Shaping a nanobody against a Bacillus DUF2441 protein

An arginine projects from a helix of the target, a DUF2441 domain-containing protein from Bacillus, offering a positive charge on a long, flexible stalk. It belongs to a site of helices and loops against which a 112-residue nanobody was varied. All structures and outcomes described here were computed, not measured.

Target sequence: MDKIYHIRNTAIHNEMKQGEIIQCGQELNPFMAPYYKDDMYFSSNQAHLIRLLGYYWHFARETAFEEVRKESFPSLPSRHKCLFATSEEGLRYWIEEFNHPKYQVAEIQVAGEVFKGDASFVNGQGLSLNTVKQKAERYWNGESLDNSKIEYLIDGEVQIVKILNEKDIKQLLKLN

Starting nanobody: EVQLVESGGGLVQAGGSLRLSCVASGIPFNIYGMAWYRQPPGNERDWVATIYGSETNYADSVKGRFTVSRDNAKNTLYLQMNSLEPEDTATYYCWDDFDKIWGQGTLVTVSS

Here is the predicted structure of the unmutated complex.
């Protein structure tokens, strides 16, 4: 079995511990929680406004993906409630994409539902709703375009098997 | 342009208290993923406390002594530090996870 990894933003969340058990799939995950719970402030500052536009575009996209899931793939894990993970091949892309100033990588084991998605279908900005829903259909059908962008959506019980140290991460990313 | 400004640092005797503030300059900031870090002299930045939505979390070394809070009307994040110890001596930074920016820091020195 190929190993799967979870990346946690420890710049704002507590560190993981080896042997820790995480239950996921029933409550909003930290990725989606802000969209439901927090009002955002607006300003005329251009850089802030551009980031805010990206924030709400991501929310609209995630809403469209969930609508397609509910209508056509209801047994698959929800992106709103899952725990996200990736493969060894995907680690470099996701570490760079998240760009967290502090993070942990953990090898995990799962008892529950796992969906293998390709984030190539999730990417993009300024897309029409029809285009987004077409990409969502392909995503939920399990199409694969780029193995470096694999994400696992997990609904169930996750055990933290091993917390990777800096040397382990460098070896997996083939960095000096 | 957009920056976080910490204030309230200074010299305090062990057992004393300080309140740090972090204010966004130039824009209102969104207070759903912010944290306090500290960098002791000659060391790396260590996580201190986080506020994420309505939830707060603390490093074990500061639990019960430090409190993170916010005032949305003032766009200000606070760190109330009580029962200060010499080991708390550090430059304290705030981190805004939405804008991905650090503040410039405020120095806290705790004398014995």
């Amino acid at each position: 079995m190929d190993k799967i990894y979870h990346i946690r933003n420890t710049a704002i969340h507590n560190e993981m511990k080896q042997g820790e058990i995480i239950q996921c799939g029933q409550e909003l995950n930290p990725f989606m929680a802000p969209y439901y719970k927090d009002d955002m402030y607006f300003s005329s500052n251009q850089a802030h406004l551009i980031r805010l536009l990206g924030y709400y575009w991501h929310f609209a996209r995630e809403t469209a993906f969930e609508e397609v899931r509910k209508e056509s793939f209801p047994s698959l894990p929800s992106r709103h409630k899952c725990l996200f993970a990736t493969s060894e091949e995907g680690l470099r892309y996701w570490i760079e994409e998240f760009n967290h100033p502090k993070y942990q990588v953990a090898e995990i084991q799962v008892a529950g539902e796992v969906f293998k998605g390709d984030a190539s279908f999730v990417n993009g900005q300024g897309l029409s709703l029809n285009t987004v829903k077409q990409k969502a259909e392909r995503y939920w059908n399990g199409e694969s375009l780029d193995n470096s962008k694999i994400e696992y959506l997990i609904d169930g019980e996750v055990q933290i098997v091993k917390i990777l140290n800096e040397k382990d991460i460098k070896q997996l990313l083939k960095l000096n | 342009e957009v920056q976080l400004v910490e204030s309230g640092g200074g010299l305090v005797q062990a057992g004393g208290s300080l309140r740090l503030s972090c204010v966004a300059s130039g824009i209102p900031f969104n207070i759903y993923g912010m944290a306090w870090y500290r960098q002791p002299p000659g060391n790396e930045r260590d996580w201190v406390a986080t506020i994420y939505g309505s939830e707060t979390n603390y490093a074990d070394s500061v639990k019960g002594r430090f409190t993170v809070s916010r005032d949305n009307a003032k766009n200000t994040l606070y760190l109330q530090m009580n029962s200060l110890e010499p080991e708390d001596t550090a430059t304290y930074y705030c981190w805004d996870d939405f804008d991905k920016i650090w503040g410039q820091g405020t120095l806290v020195t705790v004398s014995s």

Residues are numbered sequentially along each chain, not by an antibody scheme. Every change was made in the binder, on the best design so far, called the current lead.

The binder bearing Pro28Tyr + Asn30Phe was predicted to hold the target about as well as the starting design. In CDR1, the new tyrosine lay against target Tyr41 and His48, where proline had only grazed His48, but position 30 lost its contact with target Met40. Gain and loss may have cancelled, and the starting design was kept.

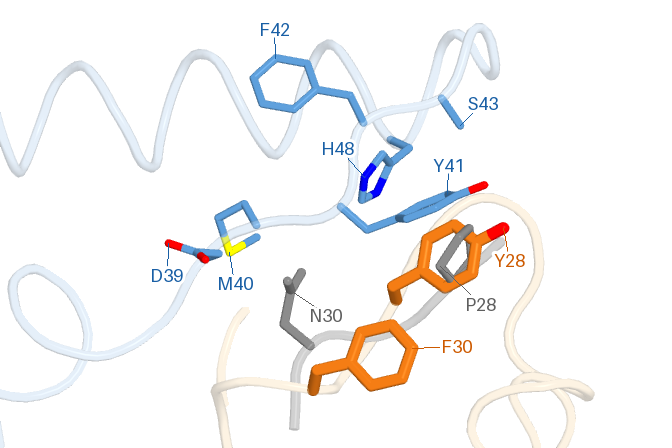
Pro28Tyr + Asn30Phe near target Met40, Tyr41 and His48, with old side chains gray, new ones orange and target residues blue. The close-ups each come from a single predicted structure, whose polar contacts are dashed; a bond that most other predictions lack is treated as absent in the text.

The Asn30Asp + Asp97Ala mutant lost predicted affinity and was dropped. Binder Asn30 had touched target Met40, while Asp97 in CDR3 had hydrogen-bonded to target Asn9 and rested on Ile12. The mutant could not be placed reliably, so its contacts were unknown.

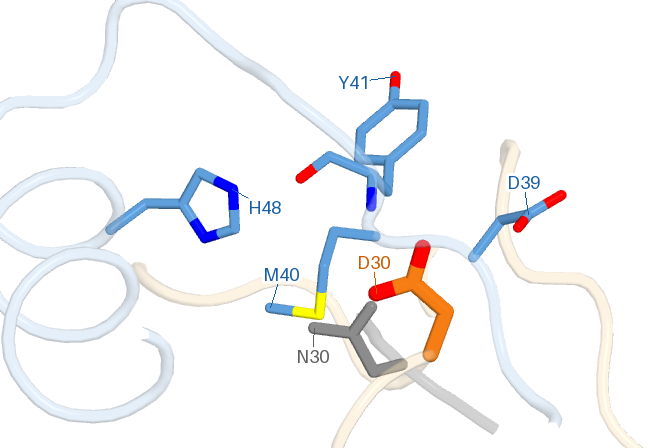
Asn30Asp near target Asp39, Met40 and Tyr41.

Tyr32Phe + Gly33Pro greatly improved predicted binding, and this mutant became the current lead. The ring at CDR1 position 32 moved from target Tyr55 to Arg51, and proline settled against target Ile12, which glycine had scarcely reached. In the framework, Trp47 gained contact with target Ala11 and Lys102, while Tyr37 left target Ala11 for Pro101. Proline may have added nonpolar surface and stiffened the loop, but neither change was tested alone.

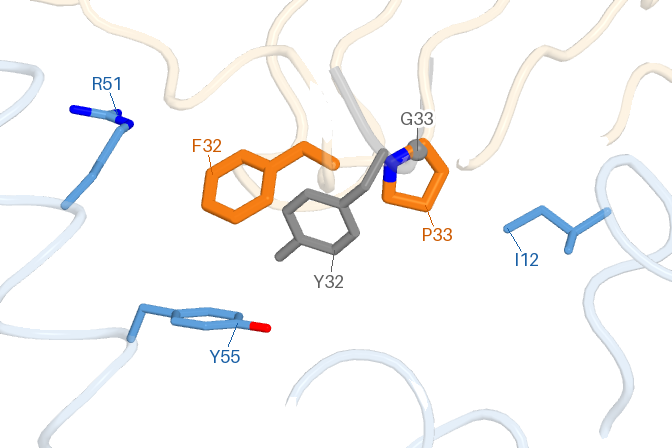
Tyr32Phe + Gly33Pro, with the binders superimposed, near target Ile12, Arg51 and Tyr55.

Following Asp99Tyr + Ile101Arg, the complex showed greatly impaired binding in the model, and the lead stood. Tyrosine hydrogen-bonded to target His48 and still touched Arg51, but aspartate's salt bridge to that arginine was gone and the binder shifted. Position 101 made no lasting contact before or after. A more positive CDR3 plausibly suited the arginine poorly.

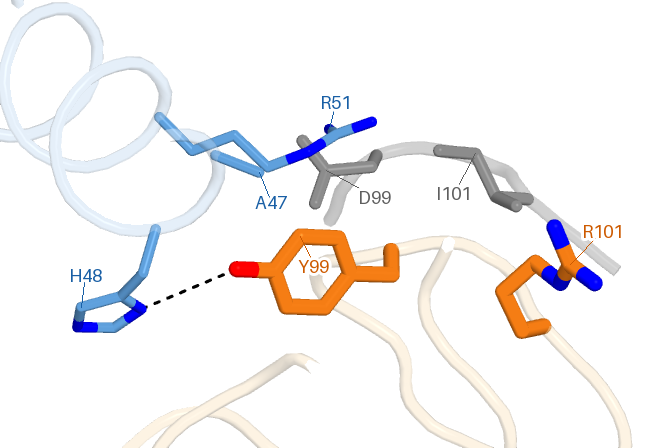
Asp99Tyr + Ile101Arg near target Ala47, His48 and Arg51.

The binder bearing Phe29Met + Ile31Asn was predicted to stick less well than the current lead. Position 29 only brushed target Tyr41 either way. Binder Ile31, however, had nestled against target Met40 and Tyr55, whereas asparagine merely grazed Asp39, suggesting that a useful hydrophobic contact had been lost.

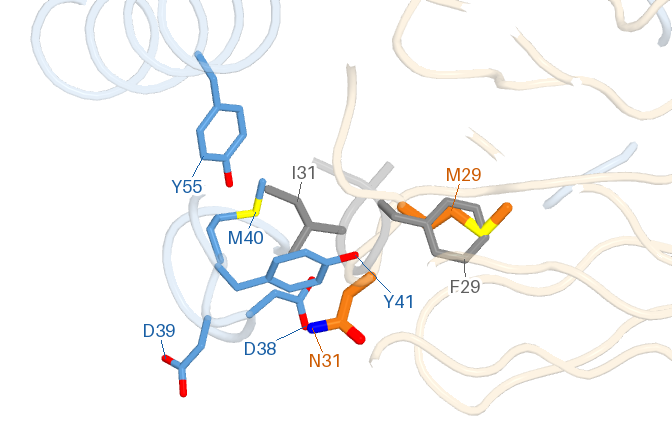
Phe29Met + Ile31Asn near target Asp39, Met40, Tyr41 and Tyr55.

The Ile27Asn + Asp99Gln mutant lost computed affinity. Isoleucine had skimmed target Tyr41 and His48, and its replacement hydrogen-bonded to Arg51. Glutamine stayed against the same arginine but, being neutral, formed no salt bridge. The new hydrogen bond apparently did not make up for the charge.

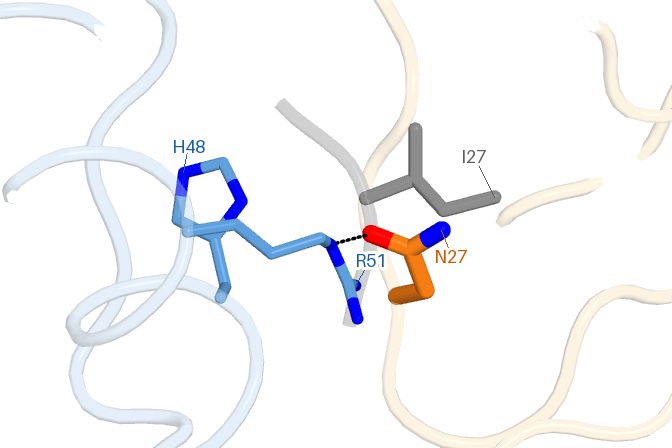
Ile27Asn near target His48 and Arg51.

Gly26Ile + Trp95Asn severely impaired predicted binding, leaving no trustworthy arrangement of the complex. Binder Gly26 had shared a backbone hydrogen bond with target His48, and Trp95 had covered target Pro101. A branched side chain might have crowded the first site, and a small polar one might have uncovered the second.

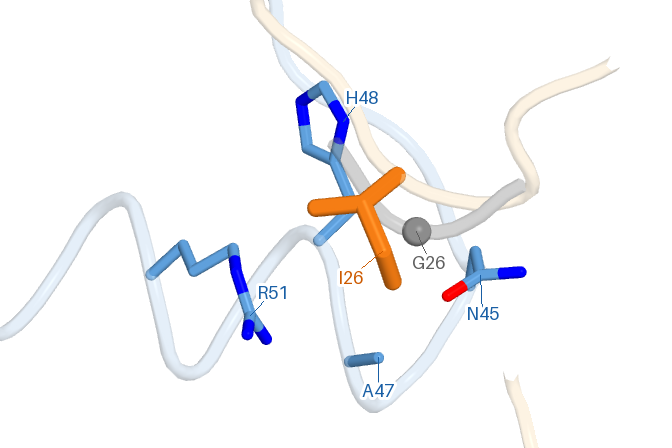
Gly26Ile, superimposed on the earlier design, near target Asn45, Ala47, His48 and Arg51.

Following Gly26Arg + Asp99Pro, modelled binding was much weaker, and again the binder could not be placed with confidence. The changes replaced both the glycine bonded to target His48 and the aspartate paired with target Arg51. Either could have been responsible.

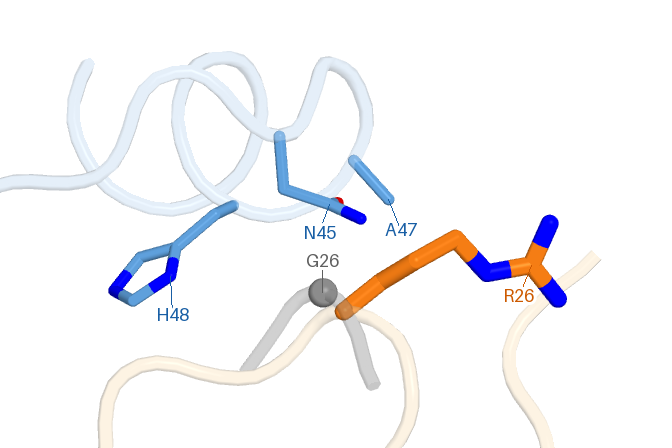
Gly26Arg near target Asn45, Ala47 and His48.

The binder bearing Phe29Ser + Asn30Ser was expected to hold far less well than the current lead. In that lead, Asn30 hydrogen-bonded to the backbone of target Asp39 and leaned on Tyr41, but neither serine kept a stable contact. Because binder Phe29 had hardly met the target, its role may have been to support CDR1 from within.

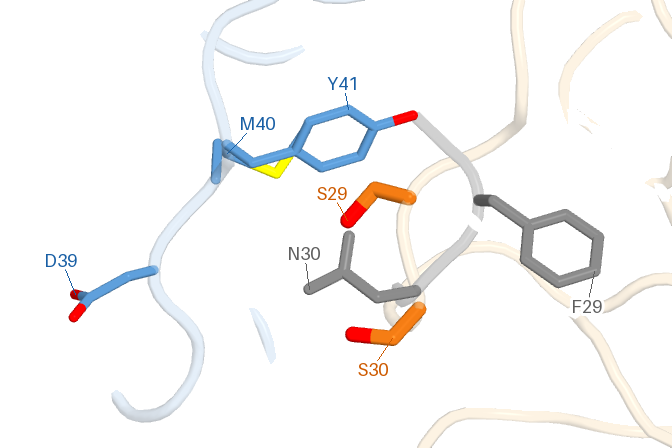
Phe29Ser + Asn30Ser near target Asp39, Met40 and Tyr41.

The Asn57Lys + Phe98Tyr mutant gained predicted affinity and became the current lead. In CDR2, asparagine had hydrogen-bonded to the backbone of target Ile12. The longer lysine reached the backbones of target Thr10 and His13 instead, despite the like charge of target Lys102 nearby. At binder position 98, phenylalanine had only brushed target His58, whereas tyrosine hydrogen-bonded to it and lay against Tyr55. Either change, or both, could have supplied the gain.

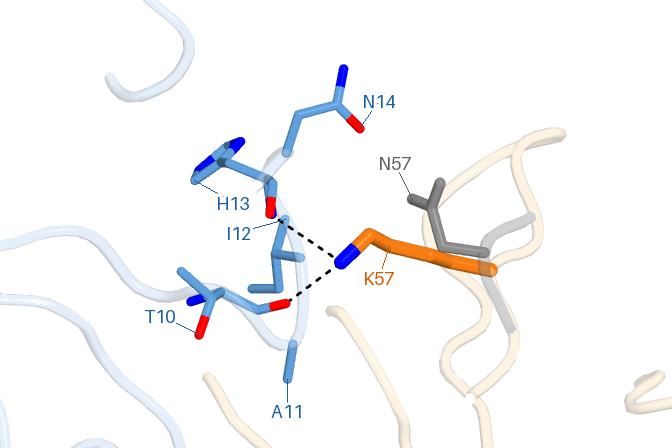
Asn57Lys near target Thr10, Ile12 and His13.

Pro33Tyr + Tyr98His impaired computed binding and was not kept. Position 33 still met target Ile12, but histidine lost tyrosine's hold on target Tyr55 and His58, perhaps because it was too short.

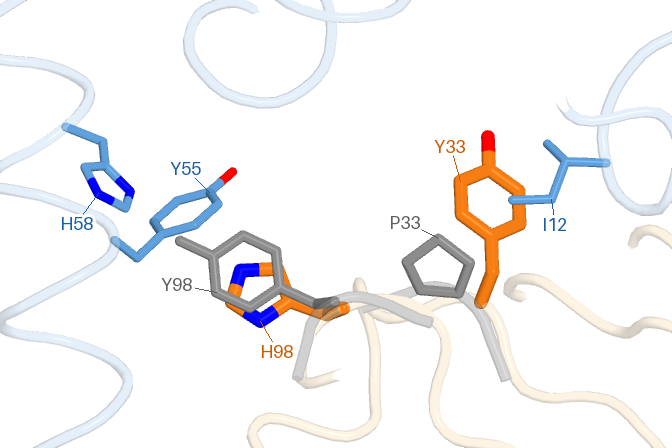
Pro33Tyr + Tyr98His near target Ile12, Tyr55 and His58.

Following Asp97Trp + Tyr98Leu, predicted binding fell sharply. Tryptophan stayed on target Ile12 but gave up the hydrogen bond to Asn9, and leucine touched target Arg51 in place of Tyr55 and His58. The binder shifted, suggesting that the lost polar bonds had helped to position CDR3.

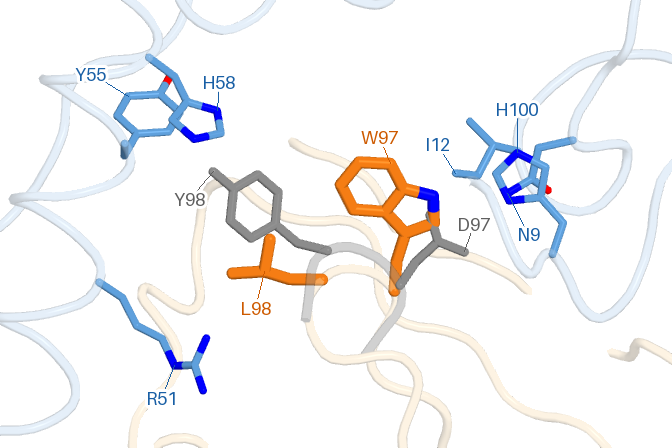
Asp97Trp + Tyr98Leu near target Asn9, Ile12, Arg51, Tyr55 and His58.

The binder bearing Ile31Glu + Asp97Phe was predicted to bind more weakly than the current lead. Glutamate only skimmed target Met40, where isoleucine had fitted against Met40 and Tyr55. Phenylalanine lay on target Ala11 and Ile12 but could not hydrogen-bond to Asn9. A new salt bridge between binder Asp96 and target Arg51 apparently did not compensate.

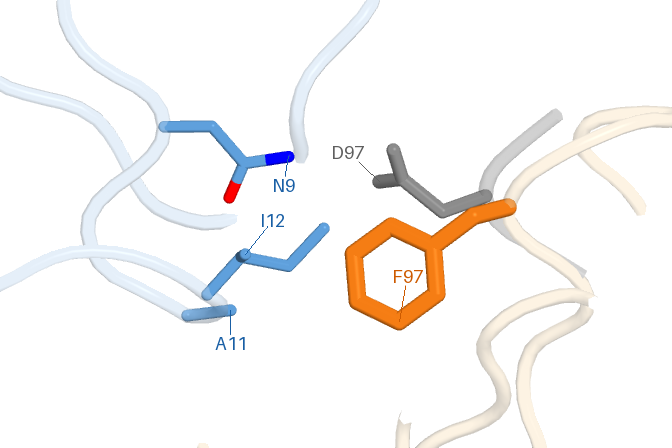
Asp97Phe near target Asn9, Ala11 and Ile12.

The Tyr98Phe + Lys100Arg mutant lost modelled affinity. Phenylalanine touched target Arg51 and Tyr55 but lacked the hydroxyl to bond with His58. Arginine kept lysine's hydrogen bond to the backbone of the target's own Phe98 and added one to that of Glu97, but lost the bond to His100. The result suggested that the hydroxyl mattered, without isolating it.

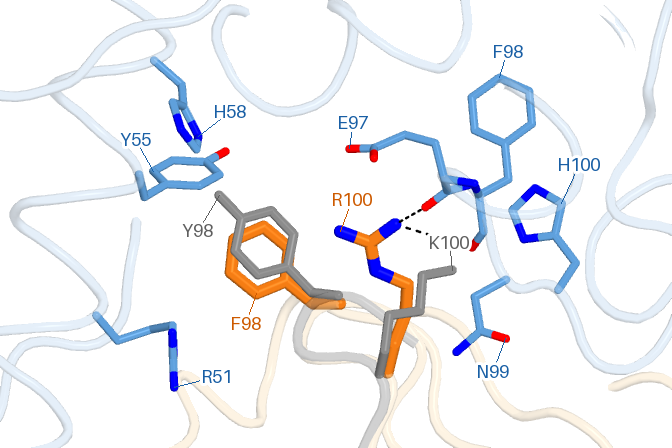
Tyr98Phe + Lys100Arg near target Tyr55, His58, Glu97, Phe98 and His100.

Phe32Glu + Thr50Tyr greatly impaired predicted binding. Glutamate replaced the ring's contacts with a salt bridge to target Arg51 and a hydrogen bond to Tyr55, which alone would not explain the loss. Tyrosine, however, abandoned threonine's bond to the backbone of target Ala11 and pressed against Ile12 and His13. The binder shifted, possibly to accommodate this bulk, and its Val2 and Pro28 came off target Arg51.

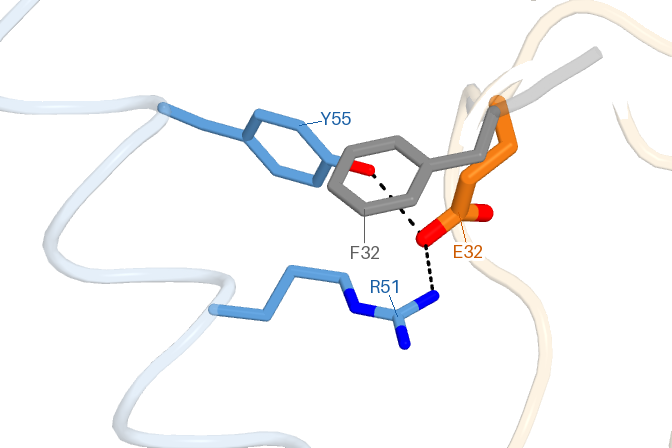
Phe32Glu near target Arg51 and Tyr55.

Following Tyr52His + Lys57His, the complex showed much poorer computed binding. Position 52 moved from target Ile12 to Pro34, and position 57 lost its bonds to the backbones of target Thr10 and His13. The binder again shifted, as though the shorter side chains could not anchor CDR2.

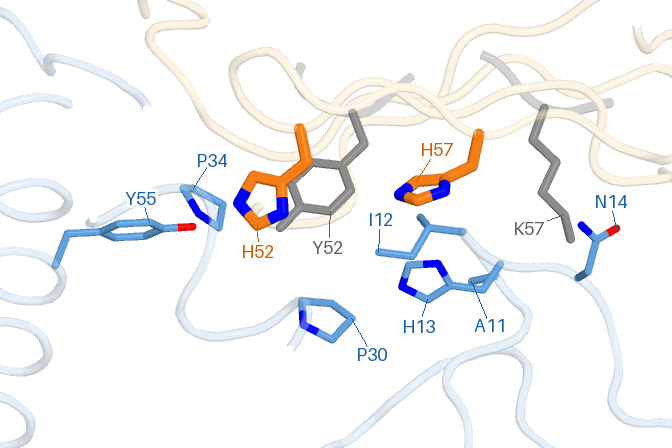
Tyr52His + Lys57His near target Ile12, His13 and Pro34.

The binder bearing Asp99Trp + Lys100Trp was predicted to stick far less well than the current lead. The first tryptophan spread over target Ala47, His48 and Arg51, and the second over target Phe98 and Asn99. This broad contact seemed a poor exchange for aspartate's salt bridge and lysine's hydrogen bonds.

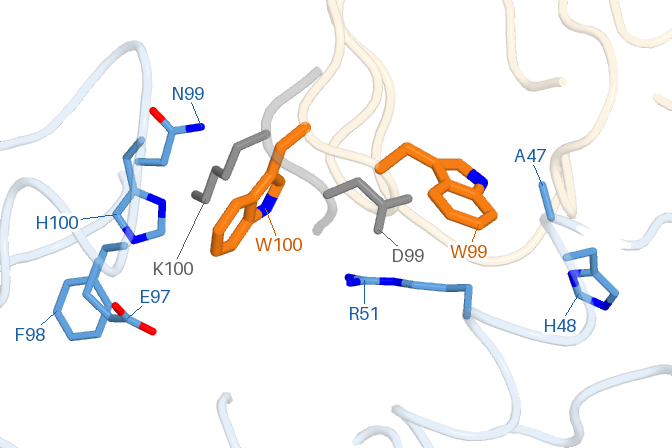
Asp99Trp + Lys100Trp near target His48, Arg51, Phe98 and His100.

The best design was therefore Tyr32Phe + Gly33Pro + Asn57Lys + Phe98Tyr. It was predicted to bind far better than the starting nanobody, through a confidently modelled interface.

Final nanobody: EVQLVESGGGLVQAGGSLRLSCVASGIPFNIFPMAWYRQPPGNERDWVATIYGSETKYADSVKGRFTVSRDNAKNTLYLQMNSLEPEDTATYYCWDDYDKIWGQGTLVTVSS

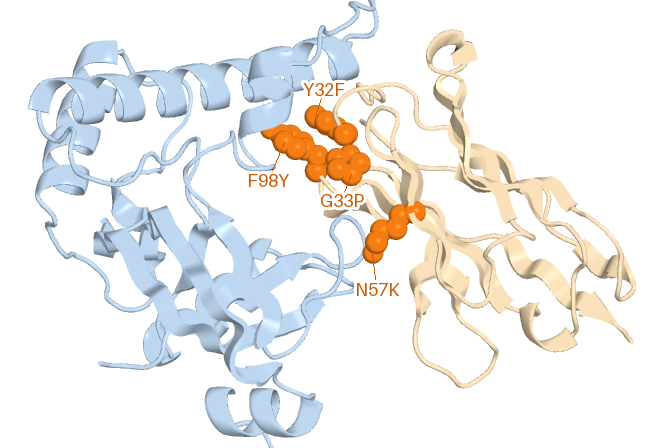
The whole final complex, with the target pale blue, the binder pale orange and side chains that differ from the start as orange spheres.

Because changes came in pairs, the preferences of single positions remained inferences. On the helical side of the site, the predictions favored an acidic residue at binder position 99 to pair with target Arg51, with binder Val2, Pro28 and Phe32 gathered around that arginine. They also favored hydrophobic Ile31 against target Met40 and Tyr55, and a tyrosine at binder position 98 to reach target His58.

Along the target's loops, the predictions favored binder Pro33 and Tyr52 against target Ile12, Asp97 bonded to target Asn9, and a small Thr50 and long Lys57 bonded to the target backbone. Binder Tyr37, Trp95 and Trp102 supplied aromatic cover for target Pro101, while binder Gly26, Asn30 and Lys100 added hydrogen bonds. The predictions went against removing the charge at position 99, putting polar residues at 31, enlarging Gly26, and trading the polar contacts of CDR3 for aromatic bulk.